Side-chain changes in a minibinder designed against a bacterial protein-tyrosine-phosphatase

Target phosphatase: MKKILFVCLGNICRSPSAEAVFAAKAQAACYPVIVDSAGTGNWHVGEPPYGPMQQAAQRRGYDLSSLRARQITASDFEGFDLIVAMDEANLRDIERLRPSGSETPVTLMMSYAPETGERAVPDPYYTRDFDEALNLIEAAANGLLASLTN

Starting binder, 64 residues: GGRELLRNDPEARREFEDVERENFELGDAYAARRRAGEKLTGREKRELRAVIERFKEFVEFYNQ

The site comprises the target's Tyr125, Tyr126, Thr127, Asp131 and Glu132 in helices, and its Trp43, Tyr50, Arg128 and Asp129 in loops. The binder's first helix initially faces target Tyr125, Arg128 and Asp129, and its second faces Tyr125 through Thr127. All structures and binding outcomes here are computer predictions, not measurements. Each step changes binder residues in the parent, the best design so far, and is compared with it.

Step 1 makes V59F and Y62L in the second helix. Val59 grazes target Tyr126, and Tyr62 has no steady contact. The pair is predicted to improve binding and gives the new parent. Phe59 packs against target Trp43, Leu62 stays off the target, and binder Ala31 gains contact with target Arg128. The larger ring plausibly reaches a surface that valine cannot, although neither change is tested alone.

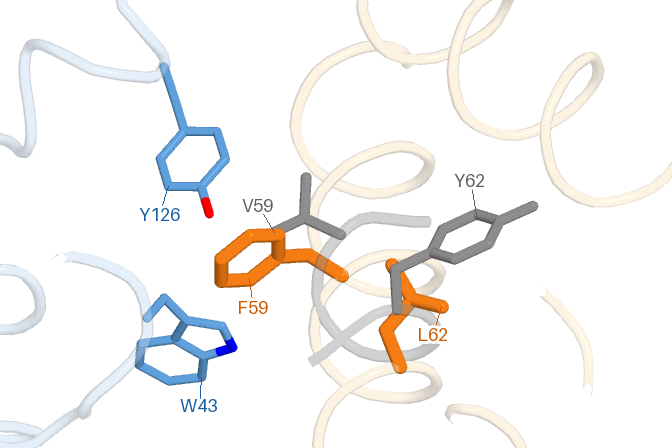
V59F and Y62L near target Trp43 and Tyr126, with old side chains gray, new ones orange and target residues blue. In every panel, a dashed line is a polar contact in that particular model; the text goes by what most predictions agree on, which may be fewer bonds.

Step 2 combines I52E and K56W, also in the second helix. Ile52 rests on target Tyr126 and Thr127, and Lys56 on Tyr126. This is computed to be strongly unfavorable, and the model finds no reliable pose. A charge in place of nonpolar packing, or a bulky ring in place of flexible lysine, may disturb the fit around Tyr126.

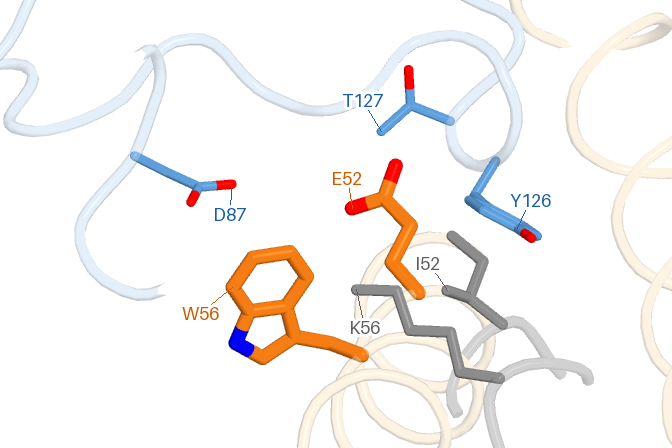
I52E and K56W with target Asp87, Tyr126 and Thr127.

Step 3 introduces F24Q and R34S in the first helix. Phe24 packs on target Tyr125 and Arg128, while Arg34 lies against target Asp129 in a salt bridge. The variant is far inferior by the score and cannot be placed confidently. Glutamine lacks the flat aromatic face and serine lacks the charge, so either loss could be responsible.

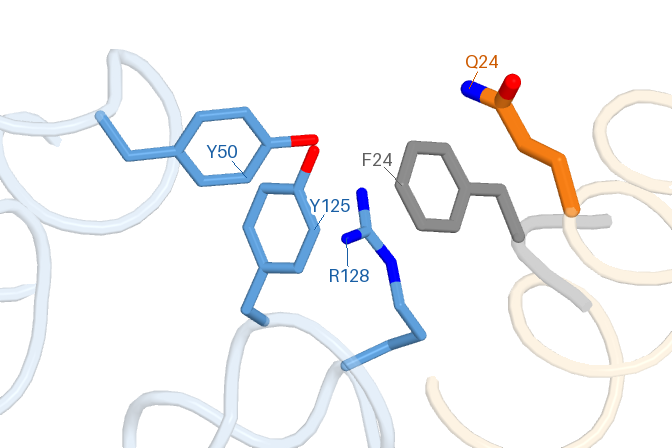
F24Q, overlaid on the parent's pose, with target Tyr50, Tyr125 and Arg128.

In step 4, E20N accompanies R34G. Glu20, in the first helix, now only brushes target Tyr125, whereas Arg34 pairs with Asp129. The changes are predicted to impair binding severely, leaving the pose uncertain. Glycine is the likelier cause, since it removes the salt bridge and tends to destabilize helices.

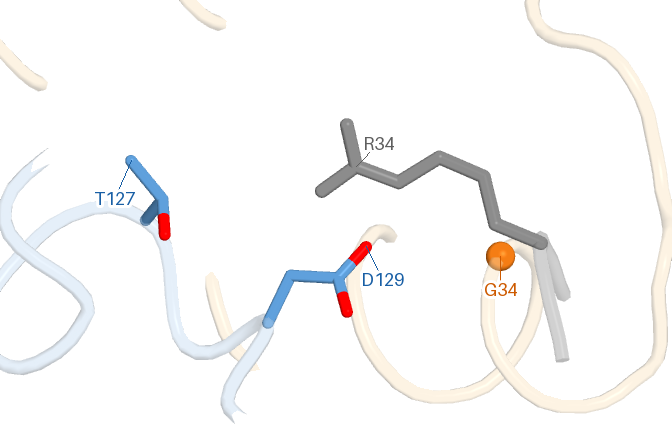
R34G, overlaid on the parent's pose, with target Thr127 and Asp129.

Step 5 tests R3Y, F24M and N63G. Arg3, in the binder's opening loop, skims target Asn42 and Trp43; Phe24 contacts Tyr125 and Arg128; and Asn63, ending the second helix, packs on Trp43 in this parent. By the score the result is greatly inferior, with no dependable pose. Methionine is nonpolar but may not substitute for a rigid ring, and glycine offers Trp43 no side chain.

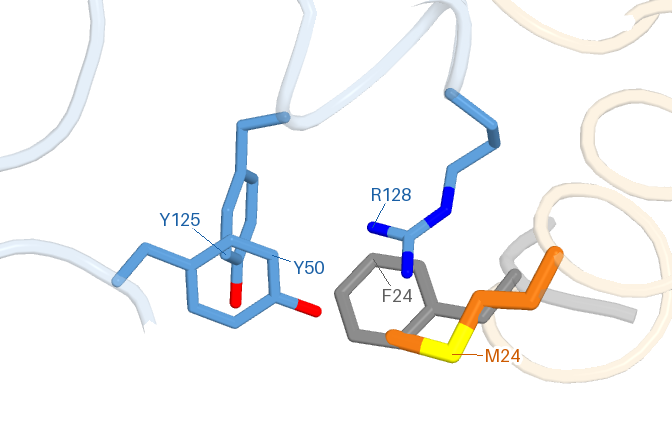
F24M with target Tyr50, Tyr125 and Arg128.

Step 6 brings together F24L, K56Q and F59M, at residues that pack on the target's Tyr125 and Arg128, its Tyr126, and its Trp43, respectively. The set is computed to be highly unfavorable, and no pose is convincing. Two aromatic rings go at once, which may leave too little flat surface against the target.

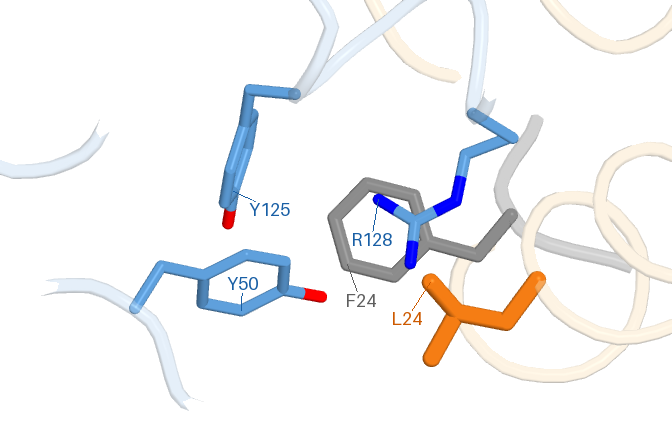
F24L with target Tyr50, Tyr125 and Arg128.

Step 7 makes D28Q, R34F and I52R. Asp28 and Arg34, both in the first helix, form salt bridges with target Arg128 and Asp129, and Ile52 sits on Tyr126 and Thr127. These changes are predicted to impair binding greatly, and the complex is left undefined. Both ion pairs are removed and a charge enters a packing position, so the causes cannot be separated.

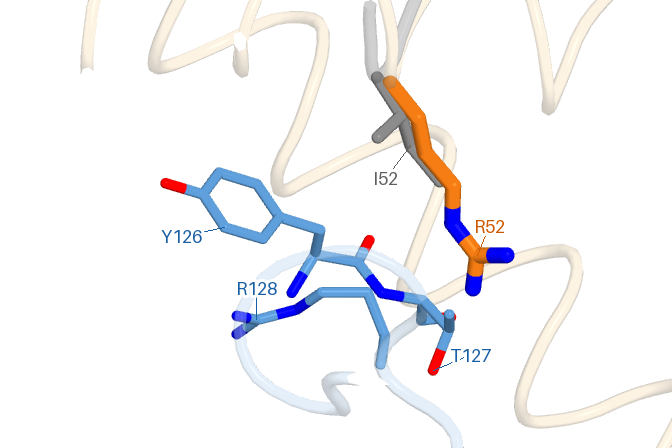
I52R, overlaid on the parent's pose, with target Tyr126, Thr127 and Arg128.

Step 8 alters the first helix with N23Y, A29R and R34K. Asn23 hydrogen-bonds to the backbone of target Tyr126, Ala29 has no lasting contact, and Arg34 pairs with Asp129. The variant is much inferior by the score, without a trustworthy pose. Tyrosine is probably too large to reproduce the backbone bond, and lysine keeps the charge but lacks arginine's forked hydrogen-bonding group.

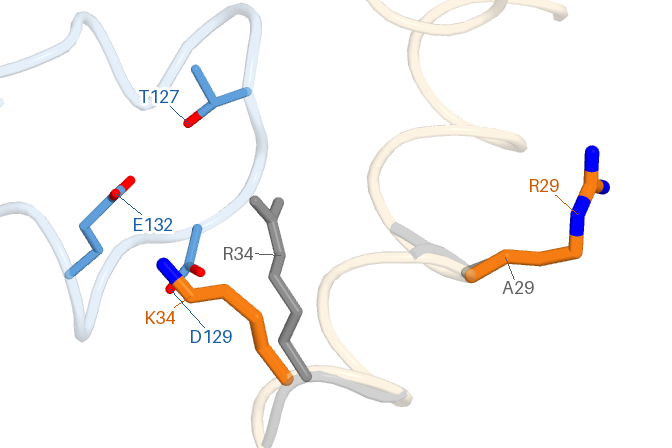
R34K and A29R, overlaid on the parent's pose, with target Thr127, Asp129 and Glu132.

Step 9 combines R3L, F24Y and D28L. Arg3 lightly touches target Asn42 and Trp43, Phe24 lies on Tyr125 and Arg128, and Asp28 pairs with Arg128. The combination is computed to be very unfavorable and yields no reliable placement. The added hydroxyl may be hard to accommodate at position 24, or branched leucine may suit the charged surroundings of Arg128 poorly.

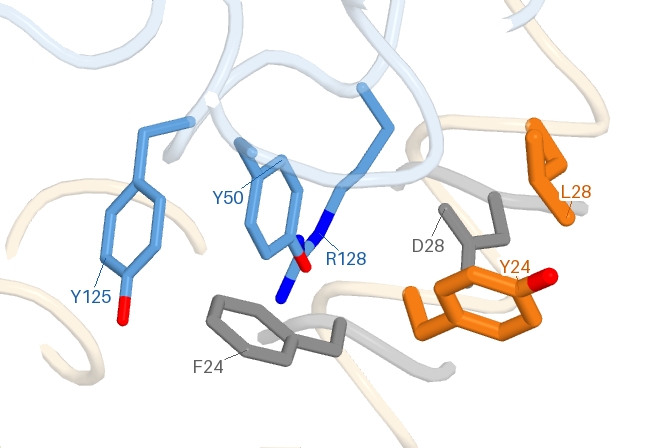
F24Y and D28L with target Tyr50, Tyr125 and Arg128.

Step 10 pairs R3L with R34Y, replacing one arginine that skims target Asn42 and Trp43 and another that bridges to Asp129. The pair is predicted to impair binding sharply, and the pose is again unresolved. Because Arg3 contributes so little contact, the loss of positive charge opposite Asp129 is the more plausible reason.

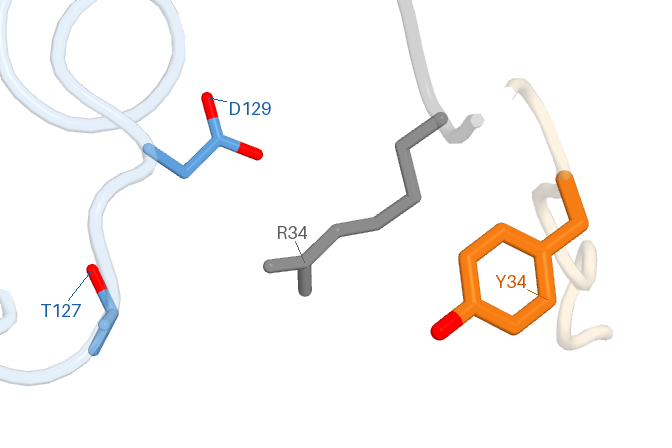
R34Y, overlaid on the parent's pose, with target Thr127 and Asp129.

Step 11 makes E53R and F55H in the second helix. Glu53 has no steady contact, and Phe55 packs on target Tyr126. This variant is superior by the score and becomes the parent. His55 still packs on Tyr126, Arg53 stays clear of the target, and binder Ala31 loses its contact with target Arg128. A smaller, more polar ring seems acceptable here, but the contacts do not explain the gain.

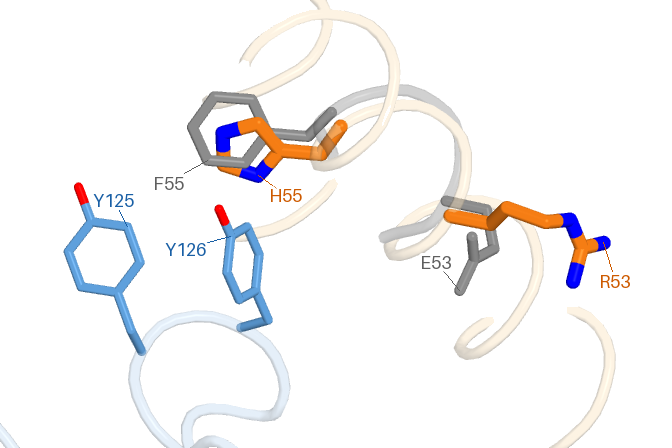
F55H and E53R with target Tyr125 and Tyr126.

Step 12 introduces D28A, F59E and N63L. Asp28 forms its salt bridge with target Arg128, Phe59 packs on Trp43, and Asn63 has no steady contact in this parent. The set is computed to be favorable and is carried forward as the parent. Ala28 only grazes target Thr127 and Arg128, Glu59 packs on Tyr126 and hydrogen-bonds to it, and Leu63 takes over contact with Trp43. The gain may come from adding a polar bond while keeping the tryptophan covered. The Arg128 salt bridge is dispensable in this combination, so its loss need not explain steps 7 and 9.

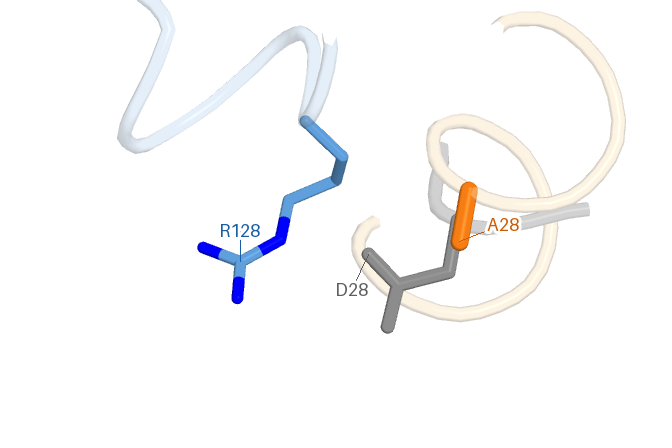
D28A with target Arg128.

Step 13 tests A31Y, R34K and I52L. Ala31, in the first helix, rests on target Asp129 beside the Arg34 salt bridge, and Ile52 contacts Tyr126 and Thr127. The changes are predicted to impair binding heavily, with no credible pose. Tyrosine may crowd a space that fits a methyl group, and the two conservative replacements also alter shape at established contacts.

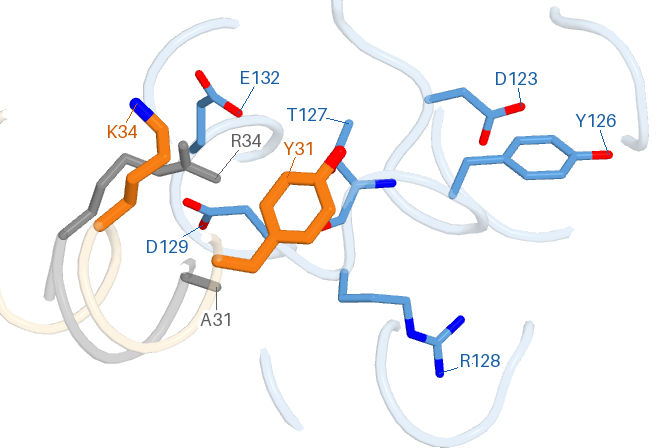
A31Y and R34K, overlaid on the parent's pose, with target Asp123, Tyr126 through Asp129, and Glu132.

Step 14 makes G1S, E20Q and F24I. Gly1, at the binder's tip, has no steady contact, Glu20 brushes target Tyr125, and Phe24 packs on Tyr125 and Arg128. The variant is far inferior by the score. Ser1 and Gln20 behave like the residues they replace, but Ile24 keeps only the Arg128 contact. Binder Glu59 gains a hydrogen bond to target Tyr125, which apparently does not compensate. The lost packing points to the aromatic ring at position 24 as the important feature.

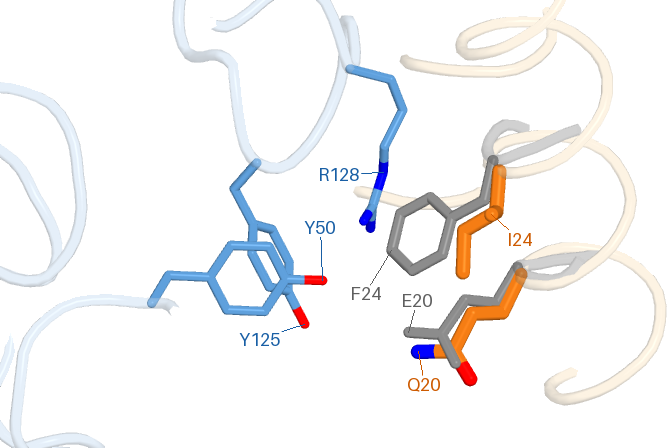
F24I and E20Q with target Tyr50, Tyr125 and Arg128.

Step 15 combines V19A, N23L and L63N. Val19, in the first helix, makes no steady contact, Asn23 bonds to the target's Tyr126 backbone, and Leu63 packs on Trp43. This is computed to be strongly unfavorable, and the binder has no well-defined placement. Leucine's side chain cannot form the hydrogen bond, and restoring Asn63 probably reduces packing on Trp43.

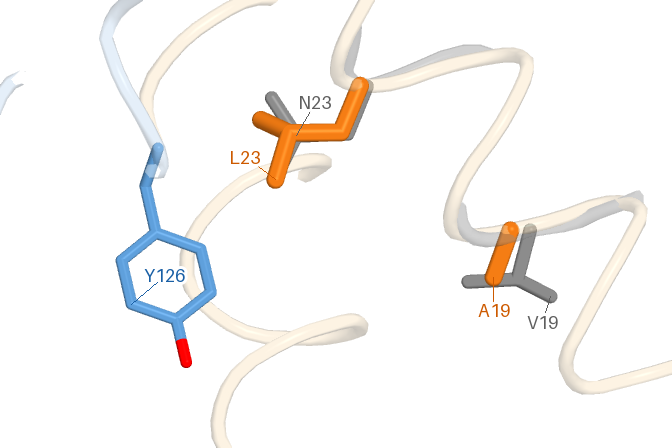
N23L and V19A, overlaid on the parent's pose, with target Tyr126.

In step 16, N23Y, F24W and R34H replace the residues that meet the target's Tyr126 backbone, its Tyr125 and Arg128, and its Asp129. The result is greatly inferior by the score, and its pose is unreliable. Two enlarged neighbors may crowd the interface, while histidine is shorter than arginine and mostly uncharged.

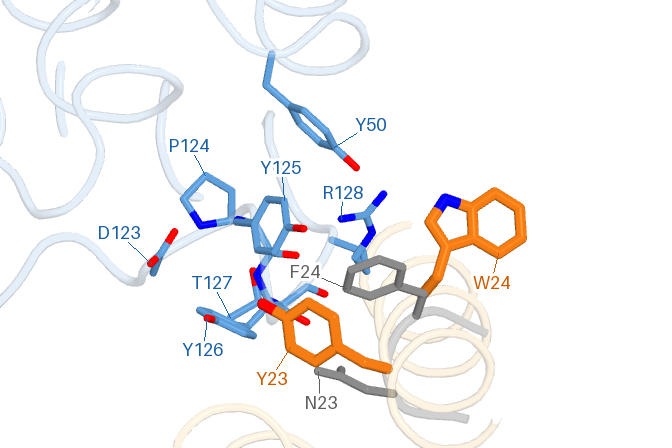
F24W and N23Y, overlaid on the parent's pose, with target Tyr50 and Asp123 through Arg128.

Step 17 makes R34D, I52F and E59N. Arg34 pairs with target Asp129, Ile52 packs on Tyr126 and Thr127, and Glu59 hydrogen-bonds to Tyr126. Together they are predicted to impair binding severely, and no clear pose emerges. Aspartate would be expected to repel Asp129; phenylalanine may also be too bulky and asparagine too short.

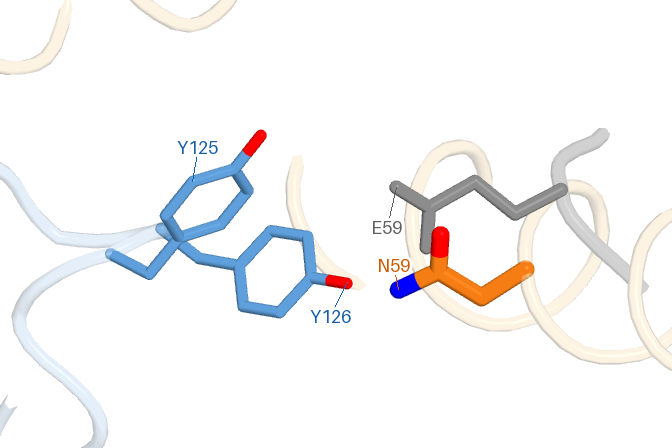
E59N, overlaid on the parent's pose, with target Tyr125 and Tyr126.

Step 18 introduces R34K, K39P and E59I. Arg34 bridges to target Asp129, Lys39 lies in the binder's connecting loop without steady contact, and Glu59 bonds to Tyr126. The set is computed to be highly unfavorable, with an uncertain pose. Isoleucine forfeits the hydrogen bond, proline may constrain the loop, and lysine may again be an inadequate substitute for arginine.

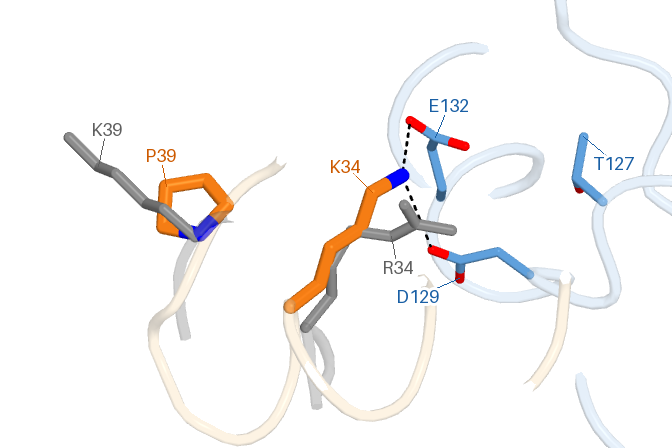
R34K and K39P with target Thr127, Asp129 and Glu132.

Step 19 tests F24Y, A31Y and L63F, at residues that pack on the target's Tyr125 and Arg128, its Asp129, and its Trp43. The variant is much inferior by the score and cannot be positioned reliably. All three side chains grow, so crowding is a reasonable but unconfirmed explanation.

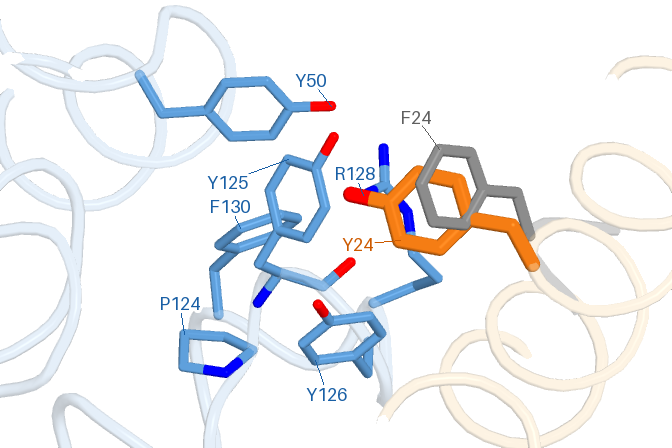
F24Y, overlaid on the parent's pose, with target Tyr50, Pro124, Tyr125, Tyr126, Arg128 and Phe130.

The best design is the step 12 variant, which carries D28A, E53R, F55H, V59E, Y62L and N63L relative to the start. It is far superior to the starting binder by the score, and its interface is predicted with confidence.

Final binder: GGRELLRNDPEARREFEDVERENFELGAAYAARRRAGEKLTGREKRELRAVIRRHKEFEEFLLQ

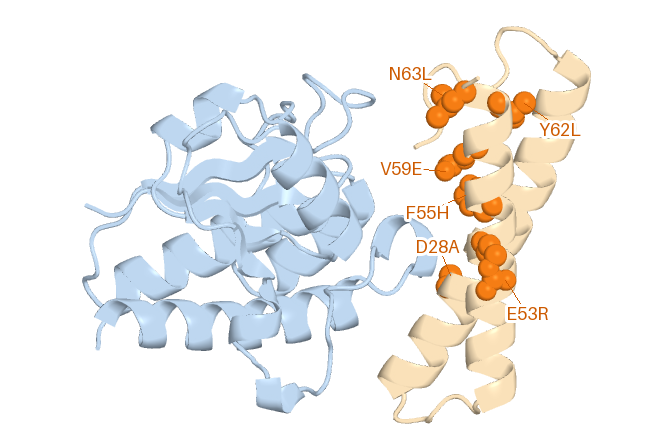
The final complex, with the target pale blue, the binder pale orange and side chains that differ from the start as orange spheres.

On the binder's first helix, the predictions favor phenylalanine at 24 against target Tyr125 and Arg128, and arginine at 34 against Asp129. Every variant replacing either is predicted to bind far worse, even with tyrosine at 24 or lysine at 34, although each also carries other changes. They also favor a compact amide at 23 for the Tyr126 backbone and a small side chain at 31 beside Asp129. An acid at 28 appears optional.

On the second helix, the predictions favor surrounding target Tyr126 with the branched, nonpolar Ile52, the small ring of His55, the flexible Lys56 and the hydrogen-bonding Glu59, while Leu63 covers target Trp43. This helix takes most of the changes carried forward, although only in combination. The predictions argue against charge at 52, bulky rings at 23 or 31, and any replacement that gives up the Phe24 packing or the Arg34 salt bridge.